# Redesigning a minibinder for an Actinomycetota transcriptional repressor

The target was a transcriptional repressor from Actinomycetota.

Target sequence: MRPEGSLLGQAGLRSTPQRLAIIRAVAAQPRPVTAQELYARLRGKRGSPGLATVYRTLNSLSEAGVLRTFAAGEGELAYRLCEPGHHHHLICESCGKVVEIPSCEVEEWADGVASRRGFVAIRHQADIFGLCASCRPEATGPTRHRPAGPARRAGTKRGAVRLTS

Starting binder: NPEADRHQRFLDRHMRIGKTLLREVRDPETRRAIRKYLRGLDLFEIYLRDYRELVRTGEDPEYAEELMEDLRNMRREIIRQHREILRML

This is the structural model for those sequences.
């Protein structure tokens, strides 16, 4: 939707070839990507950014709301470009797959919650963490990722479970 | 040993990050933070080697458990230092 130069401007960054390369590489990825992965993919080309430049650019874009951050393995952060108008994601804790949730389903619930408290809902943000079809065990098998999870066991059914089926 | 293997991957990855950043960063305060982070990784490496040796020999399993708990604590501190460095960049 917005060109990469406009996104850099949103973060208070002048467009440079290195910064454009970074945001294009993030935008090209189907899943969240770490700074180290971006650095590795961009290396070997003339004028490629150093790792510090990658981190500075990602930090500025994240602070400006252009990128969303996720926990990655080994204590790293991963980054993904935010799409305009999408505030709800299903995130696989095992492989990092991100699926956009249709807004109408969540908006009705959020509006109801807000109005019961005397608020007018202006915007909201909701992420749902779980295991995607590729990563989830068959009915009872072990998983590659342990949920950080709520107090509830994974098999306990509440209204929230319908969001993951 | 899967947990030791995970700690090895953690060490290798963060060591690469720290060394690369130290070559690139000029700001003295940020460089001091990177060096502290790298010293923590050096110590983590020593503990991990000691742990692996105790597991290999089967000697002193209680001490091996103590080293593993120390590794988990050091990992958390290294992650905190990594986040601090990112904020300084």
């Amino acid at each position: 939707m917005r060109p990469e130069g406009s996104l850099l401007g949103q973060a208070g960054l002048r467009s440079t070839p290195q910064r454009l390369a970074i945001i294009r590489a993030v935008a090209a990825q189907p899943r969240p990507v770490t700074a180290q992965e971006l650095y590795a993919r961009l290396r070997g080309k003339r004028g490629s950014p150093g790792l510090a430049t990658v981190y500075r650019t990602l930090n500025s874009l994240s602070e400006a709301g252009v990128l969303r951050t996720f926990a990655a393995g080994e204590g790293e952060l991963a980054y993904r470009l935010c799409e305009p108008g999408h505030h709800h994601h299903l995130i696989c804790e095992s492989c990092g797959k991100v699926v956009e949730i249709p807004s109408c389903e969540v908006e009705e619930w959020a509006d109801g919650v807000a109005s019961r408290r005397g608020f007018v809902a202006i915007r909201h943000q909701a992420d749902i963490f779980g295991l995607c079809a590729s990563c989830r065990p068959e009915a009872t098998g072990p998983t590659r990722h342990r949920p950080a999870g709520p107090a509830r066991r994974a098999g306990t059914k509440r209204g929230a479970v319908r969001l993951t089926s | 040993n899967p947990e030791a293997d995970r700690h090895q991957r953690f060490l290798d990855r963060h060591m690469r990050i720290g060394k690369t950043l130290l070559r690139e960063v000029r700001d003295p305060e940020t460089r001091r933070a990177i060096r502290k982070y790298l010293r923590g990784l050096d110590l983590f490496e020593i503990y991990l080697r000691d742990y692996r040796e105790l597991v290999r020999t089967g000697e002193d399993p209680e001490y091996a458990e103590e080293l593993m708990e120390d590794l988990r604590n050091m990992r958390r501190e290294i992650i905190r230092q990594h986040r601090e460095i990112l904020r300084m960049l």

All structures and outcomes here are computed predictions, untested by experiment.

## Round 1: R16→Q + L86→W

The binder's R16, on helix 1, only grazed target Q36. Its L86, on helix 3, rested against target Y55 and made a backbone hydrogen bond to N59. The pair brought a large predicted loss, leaving the starting design as the incumbent. The variant could not be placed reliably on the target. Tryptophan may have been too bulky beside Y55, though neither mutation was tested alone.

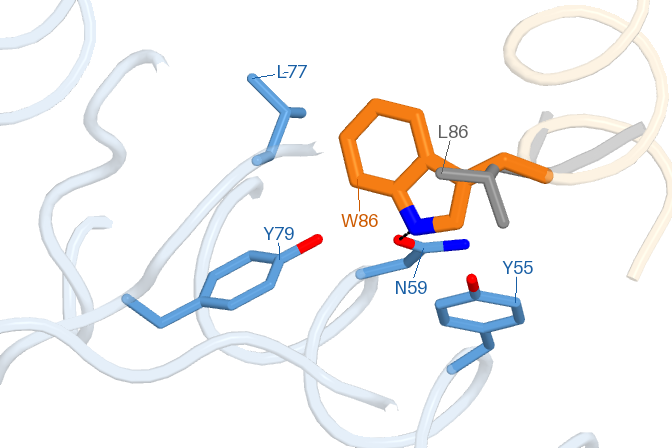
Binder L86→W (old side chain gray, new orange) with target Y55, N59, L77 and Y79 (blue). The close-ups each come from a single predicted structure, whose polar contacts are dashed; the text follows the consensus of the predictions, so the two can differ.

## Round 2: E24→F + L89→Q

On binder helix 1, E24 lay against target G50 and L51 and hydrogen-bonded to the backbone of L51 and A52. The binder's terminal L89 touched target A52 and Y55, with a backbone hydrogen bond to R56. The variant was predicted to bind worse, and its position was uncertain. Phenylalanine cannot replace glutamate's hydrogen bonds, and glutamine is less hydrophobic than leucine, so either could have contributed.

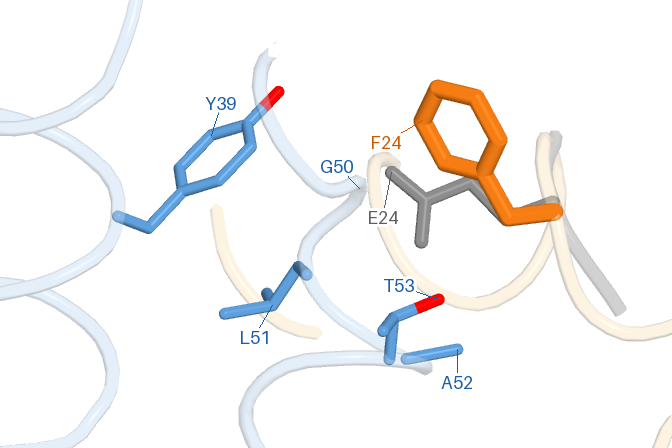
Binder E24→F, overlaid on the earlier pose, near target G50, L51 and A52.

## Round 3: R75→W + L89→W

R75, on binder helix 3, formed a salt bridge with target E74, while L89 sat against target A52 and Y55. These mutations were expected to hurt badly, and no dependable binding arrangement emerged. A lost charge pair and added bulk were both plausible causes.

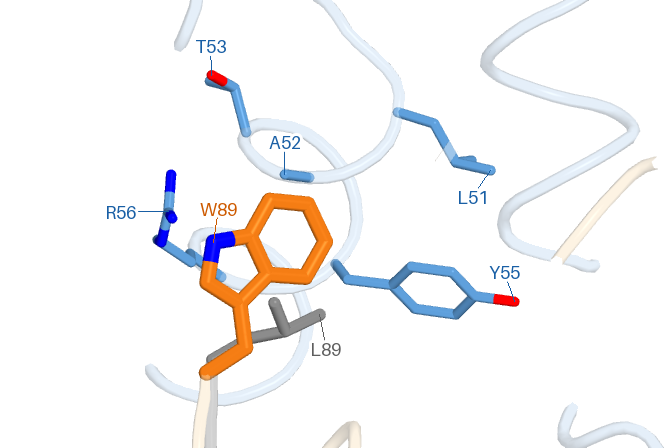
Binder L89→W, overlaid on the earlier pose, near target A52, Y55 and R56.

## Round 4: R16→A

This mutation shortened the helix 1 arginine that brushed target Q36. It gave a predicted gain, and the variant became the incumbent. A16 made no lasting contact with the target, so the contacts did not explain the gain. Alanine's preference for helices may have played a part.

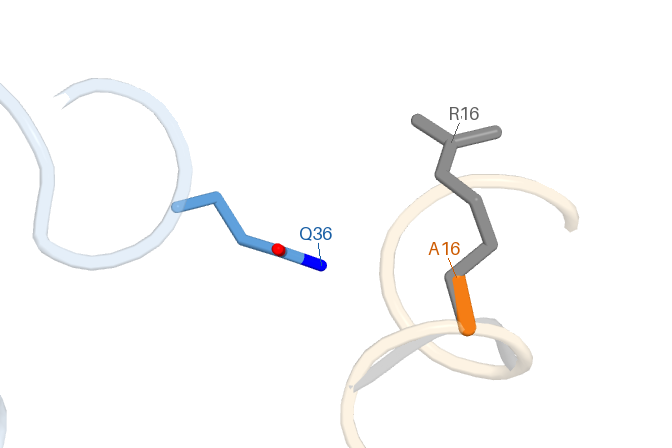
Binder R16→A near target Q36, with the old binder overlaid on the new pose.

## Round 5: T20→I

T20, on binder helix 1, nestled against target Y39 and L51. Isoleucine was predicted to weaken binding sharply, and the incumbent stayed. The variant had no trustworthy placement, leaving the cause unclear: on chemistry alone, a hydrophobic side chain should suit those neighbors.

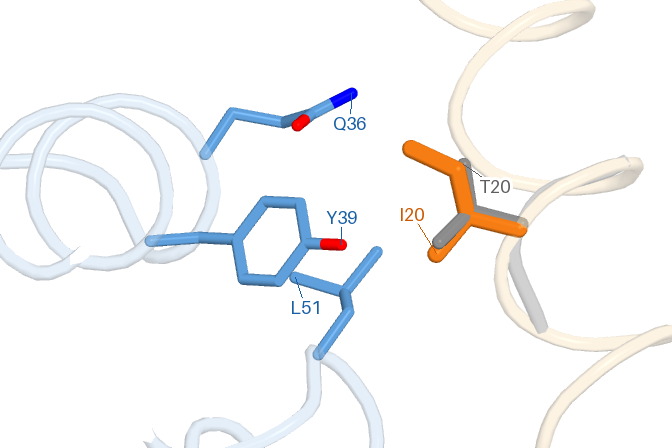
Binder T20→I, overlaid on the earlier pose, near target Q36, Y39 and L51.

## Round 6: Y37→F + I78→M

Neither Y37, on binder helix 2, nor I78, on helix 3, consistently touched the target. Changing both produced a predicted loss. The replacements made no steady contact either, so any effect was probably indirect, perhaps through the packing of the binder's helices.

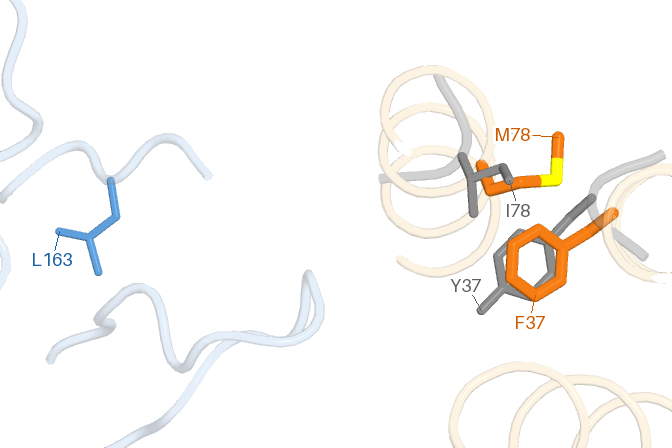
Binder Y37→F + I78→M, shown with target L163.

## Round 7: L86→A

The binder's L86 leaned on target Y55 and hydrogen-bonded through its backbone to N59. Trimming it was expected to hurt. A86 kept both interactions, but a methyl group covers less of an aromatic ring than leucine does, which may explain the loss.

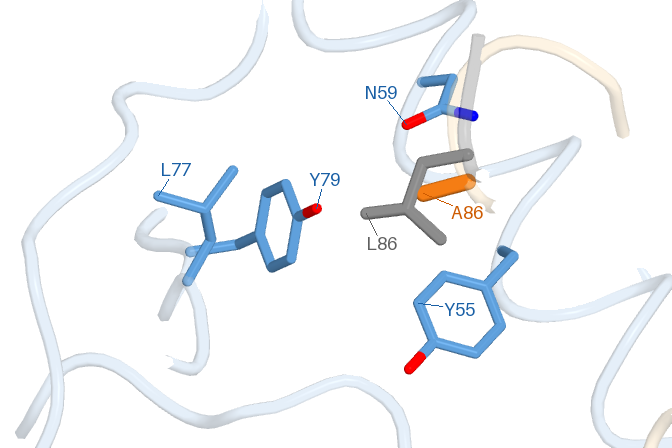
Binder L86→A with target Y55, N59, L77 and Y79.

## Round 8: T20→I + L43→E

Binder T20 contacted target Y39 and L51, whereas L43, on binder helix 2, had no stable target contact. This variant was predicted to bind far better and became the incumbent, with A16 retained.

I20 packed against the same aromatic and aliphatic partners, and E43 stayed off the target. Only L43→E separated this variant from that of round 5, so it made the difference when I20 was present, perhaps by changing how the helices settled. Whether it would have helped alone was unknown. A mutation that fares poorly by itself can still belong to a favorable combination.

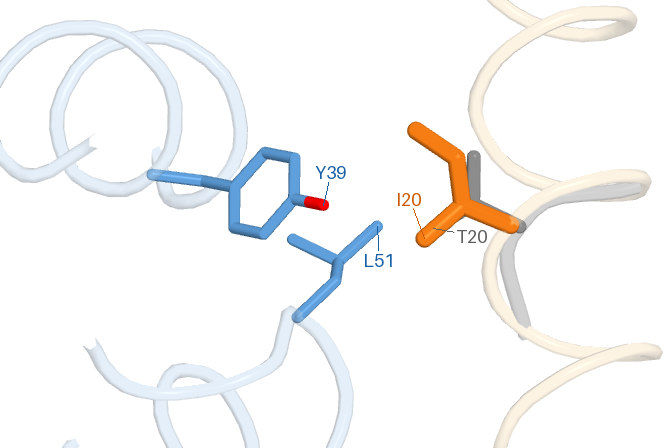
Binder T20→I with target Y39 and L51.

## Round 9: H14→N

H14, on binder helix 1, hydrogen-bonded to the backbone of target E74. A predicted loss followed its replacement. N14 held no steady contact, and packing was lost between binder R13 and target E74 and between binder I17 and target E76. A hydrogen bond gained from binder H82 to target Y55 did not compensate. Asparagine was probably too short to reach histidine's partner.

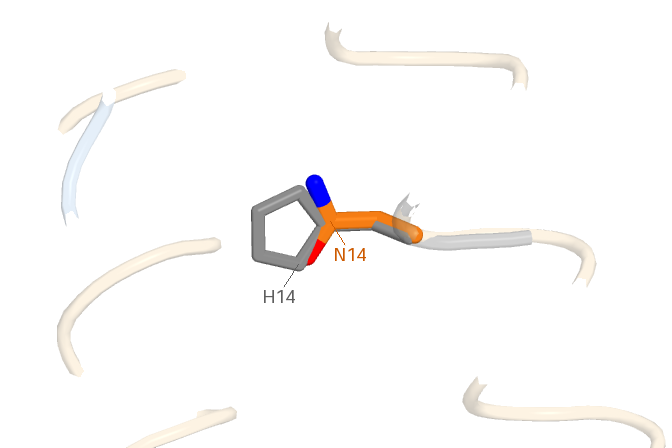
Binder H14→N, with the old binder overlaid on the new pose and no target residue near enough to draw.

## Round 10: L38→I + R75→M

L38, on binder helix 2, lacked a regular target partner, while R75 paired with target E74. Together the mutations were predicted to weaken binding. Neither new residue engaged the target, and binder I17 lost target E76, although binder H82 gained a hydrogen bond to target Y55. The missing salt bridge was the likeliest cause, but L38→I could not be excluded.

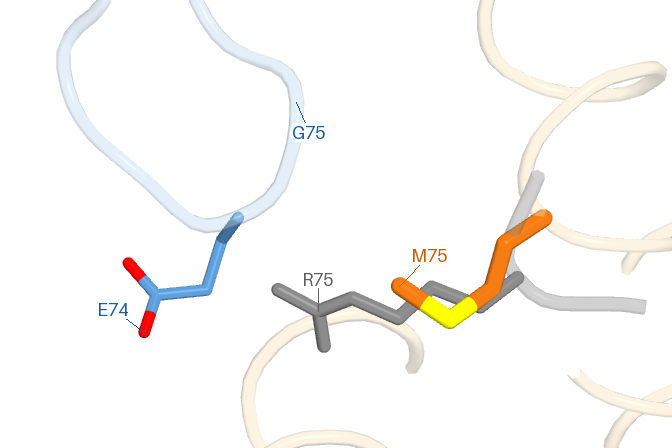
Binder R75→M with target E74 and G75.

## Round 11: R6→K + R83→D

R6, on binder helix 1, skimmed target E74. R83, on helix 3, lay against target L77 and hydrogen-bonded to the backbone of G75. The result was a large predicted loss. K6 kept its glancing contact, but D83 disengaged, the binder shifted, and its L86 lost the bond to target N59. Short, negative aspartate probably suited neither the target's L77 nor its nearby acidic residues, though it was not tested separately.

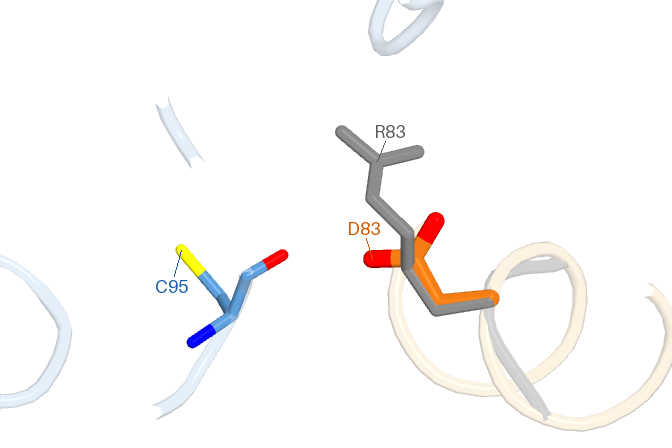
Binder R83→D with target C95, the old binder overlaid on the new pose.

## Round 12: I17→R + H82→Y

On binder helix 1, I17 fitted against target Q36 and E76; on helix 3, H82 lightly touched target Y55 and G75. The double mutant was predicted to bind far worse. Yet R17 packed against and hydrogen-bonded to target Q36 and Y55 and formed a salt bridge with E76, while binder Y82 also bonded to target Y55. These contacts did not explain the loss. Stripping water from the new polar groups may have cost more than their bonds returned.

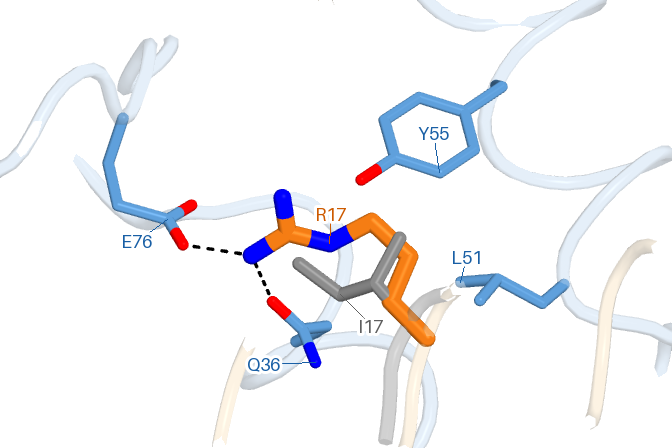
Binder I17→R with target Q36, L51, Y55 and E76.

## Round 13: E53→R + R83→M

E53, on binder helix 2, had no persistent target contact, while R83 met target L77 and the backbone of G75. This pair was expected to help, and both mutations entered the incumbent. R53 stayed off the target; M83 gave up the hydrogen bond but still lay against L77. A flexible, nonpolar side chain may have suited that leucine better, although the charge reversal at binder position 53 could also have contributed.

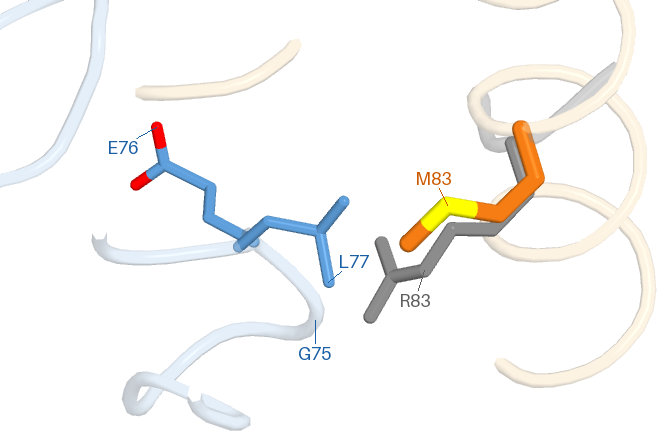
Binder R83→M with target G75, E76 and L77.

## Round 14: I20→T + E24→L

Binder I20 rested on target Y39 and L51, and binder E24 held the backbone of target L51 and A52. Mutating both was predicted to weaken binding greatly, and no convincing complex formed. As in round 2, replacing E24 with a nonpolar residue accompanied a loss, suggesting that its hydrogen bonds mattered. Both rounds, however, included a second mutation.

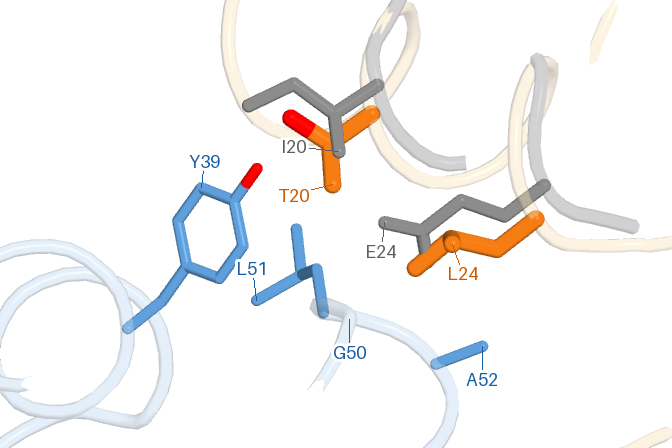
Binder I20→T + E24→L, overlaid on the earlier pose, near target Y39, G50, L51 and A52.

## Round 15: R13→E + R75→E

R13, on binder helix 1, touched target E74 and formed a salt bridge with E76, while binder R75 bridged to target E74. Reversing both charges gave a predicted loss. E13 sat close to both target glutamates, and E75 lost steady contact. Binder H82 gained a hydrogen bond to target E76, and binder L89 gained packing against target A52, but repulsion and the broken salt bridges probably outweighed these.

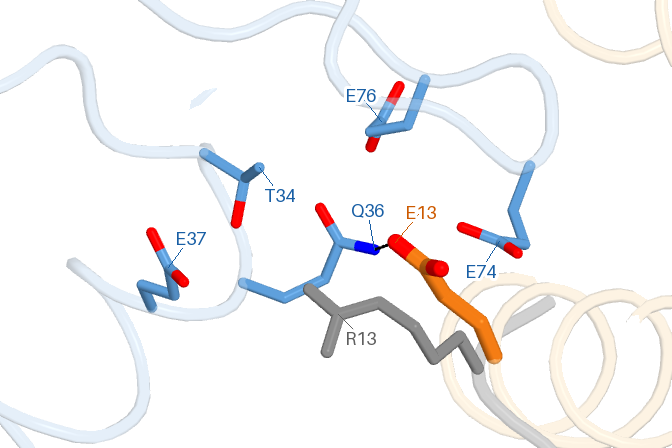
Binder R13→E with target T34, Q36, E37, E74 and E76.

## Round 16: A16→R + E69→R

In the incumbent, A16 just reached target Q36, and E69, on helix 3, had no steady target partner. Predicted binding was essentially unchanged, so the incumbent stood. R16 hydrogen-bonded to target Q36, while R69 made no lasting contact. Given round 4, the value of position 16 may have depended on the surrounding sequence, or the two mutations may have offset each other.

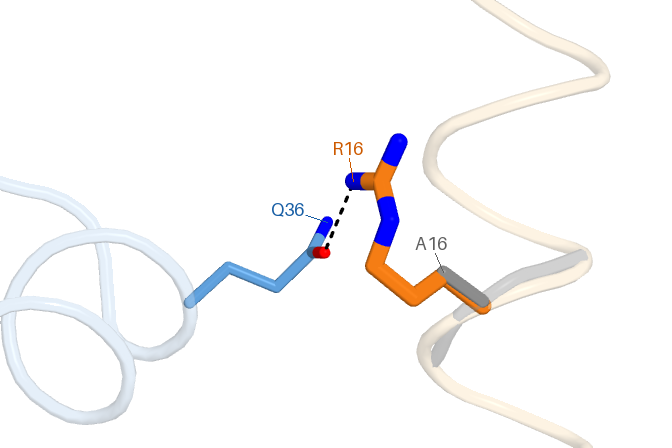
Binder A16→R with target Q36.

## The best design and what this target favors

The best design came from round 13. It carried R16→A + T20→I + L43→E + E53→R + R83→M and was predicted to bind far better than the start, with a confidently modelled interface.

Final binder: NPEADRHQRFLDRHMAIGKILLREVRDPETRRAIRKYLRGLDEFEIYLRDYRRLVRTGEDPEYAEELMEDLRNMRREIIRQHMEILRML

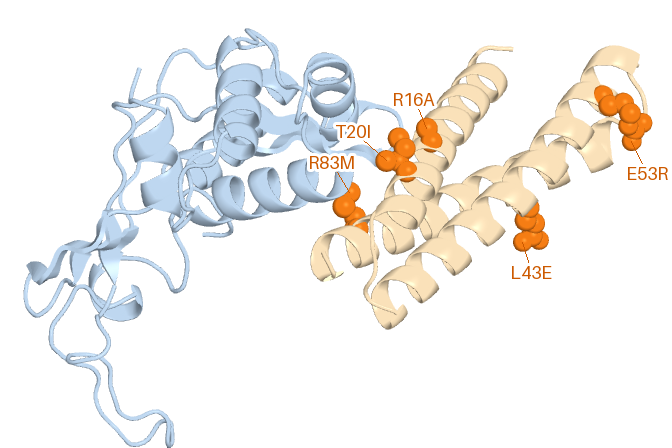
The final complex, with the target pale blue, the binder pale orange and side chains changed from the start as orange spheres.

The predictions favor positive charge facing the target's E74 and E76, supplied by binder R9, R13 and R75. They also favor polar side chains that can reach the target's backbone: binder H14 for target E74 and, probably, binder E24 for target L51 and A52.

Elsewhere they favor medium-sized hydrophobic side chains. Binder I17, I20, L21, L86 and L89 covered the target surface around Y39, L51, A52 and Y55, while binder F10, I79 and M83 met target E74, G75 and L77, respectively. I20 was favored only in the company of E43, so positions outside the interface deserve attention too.

Although mostly drawn from paired mutations, the predictions argue against acidic residues at binder positions 13, 75 and 83, nonpolar ones at 24 and 75, and tryptophan at 86 or 89. They also disfavor shortening H14 or L86, and combining arginine at 17 with tyrosine at 82, despite the added hydrogen bonds.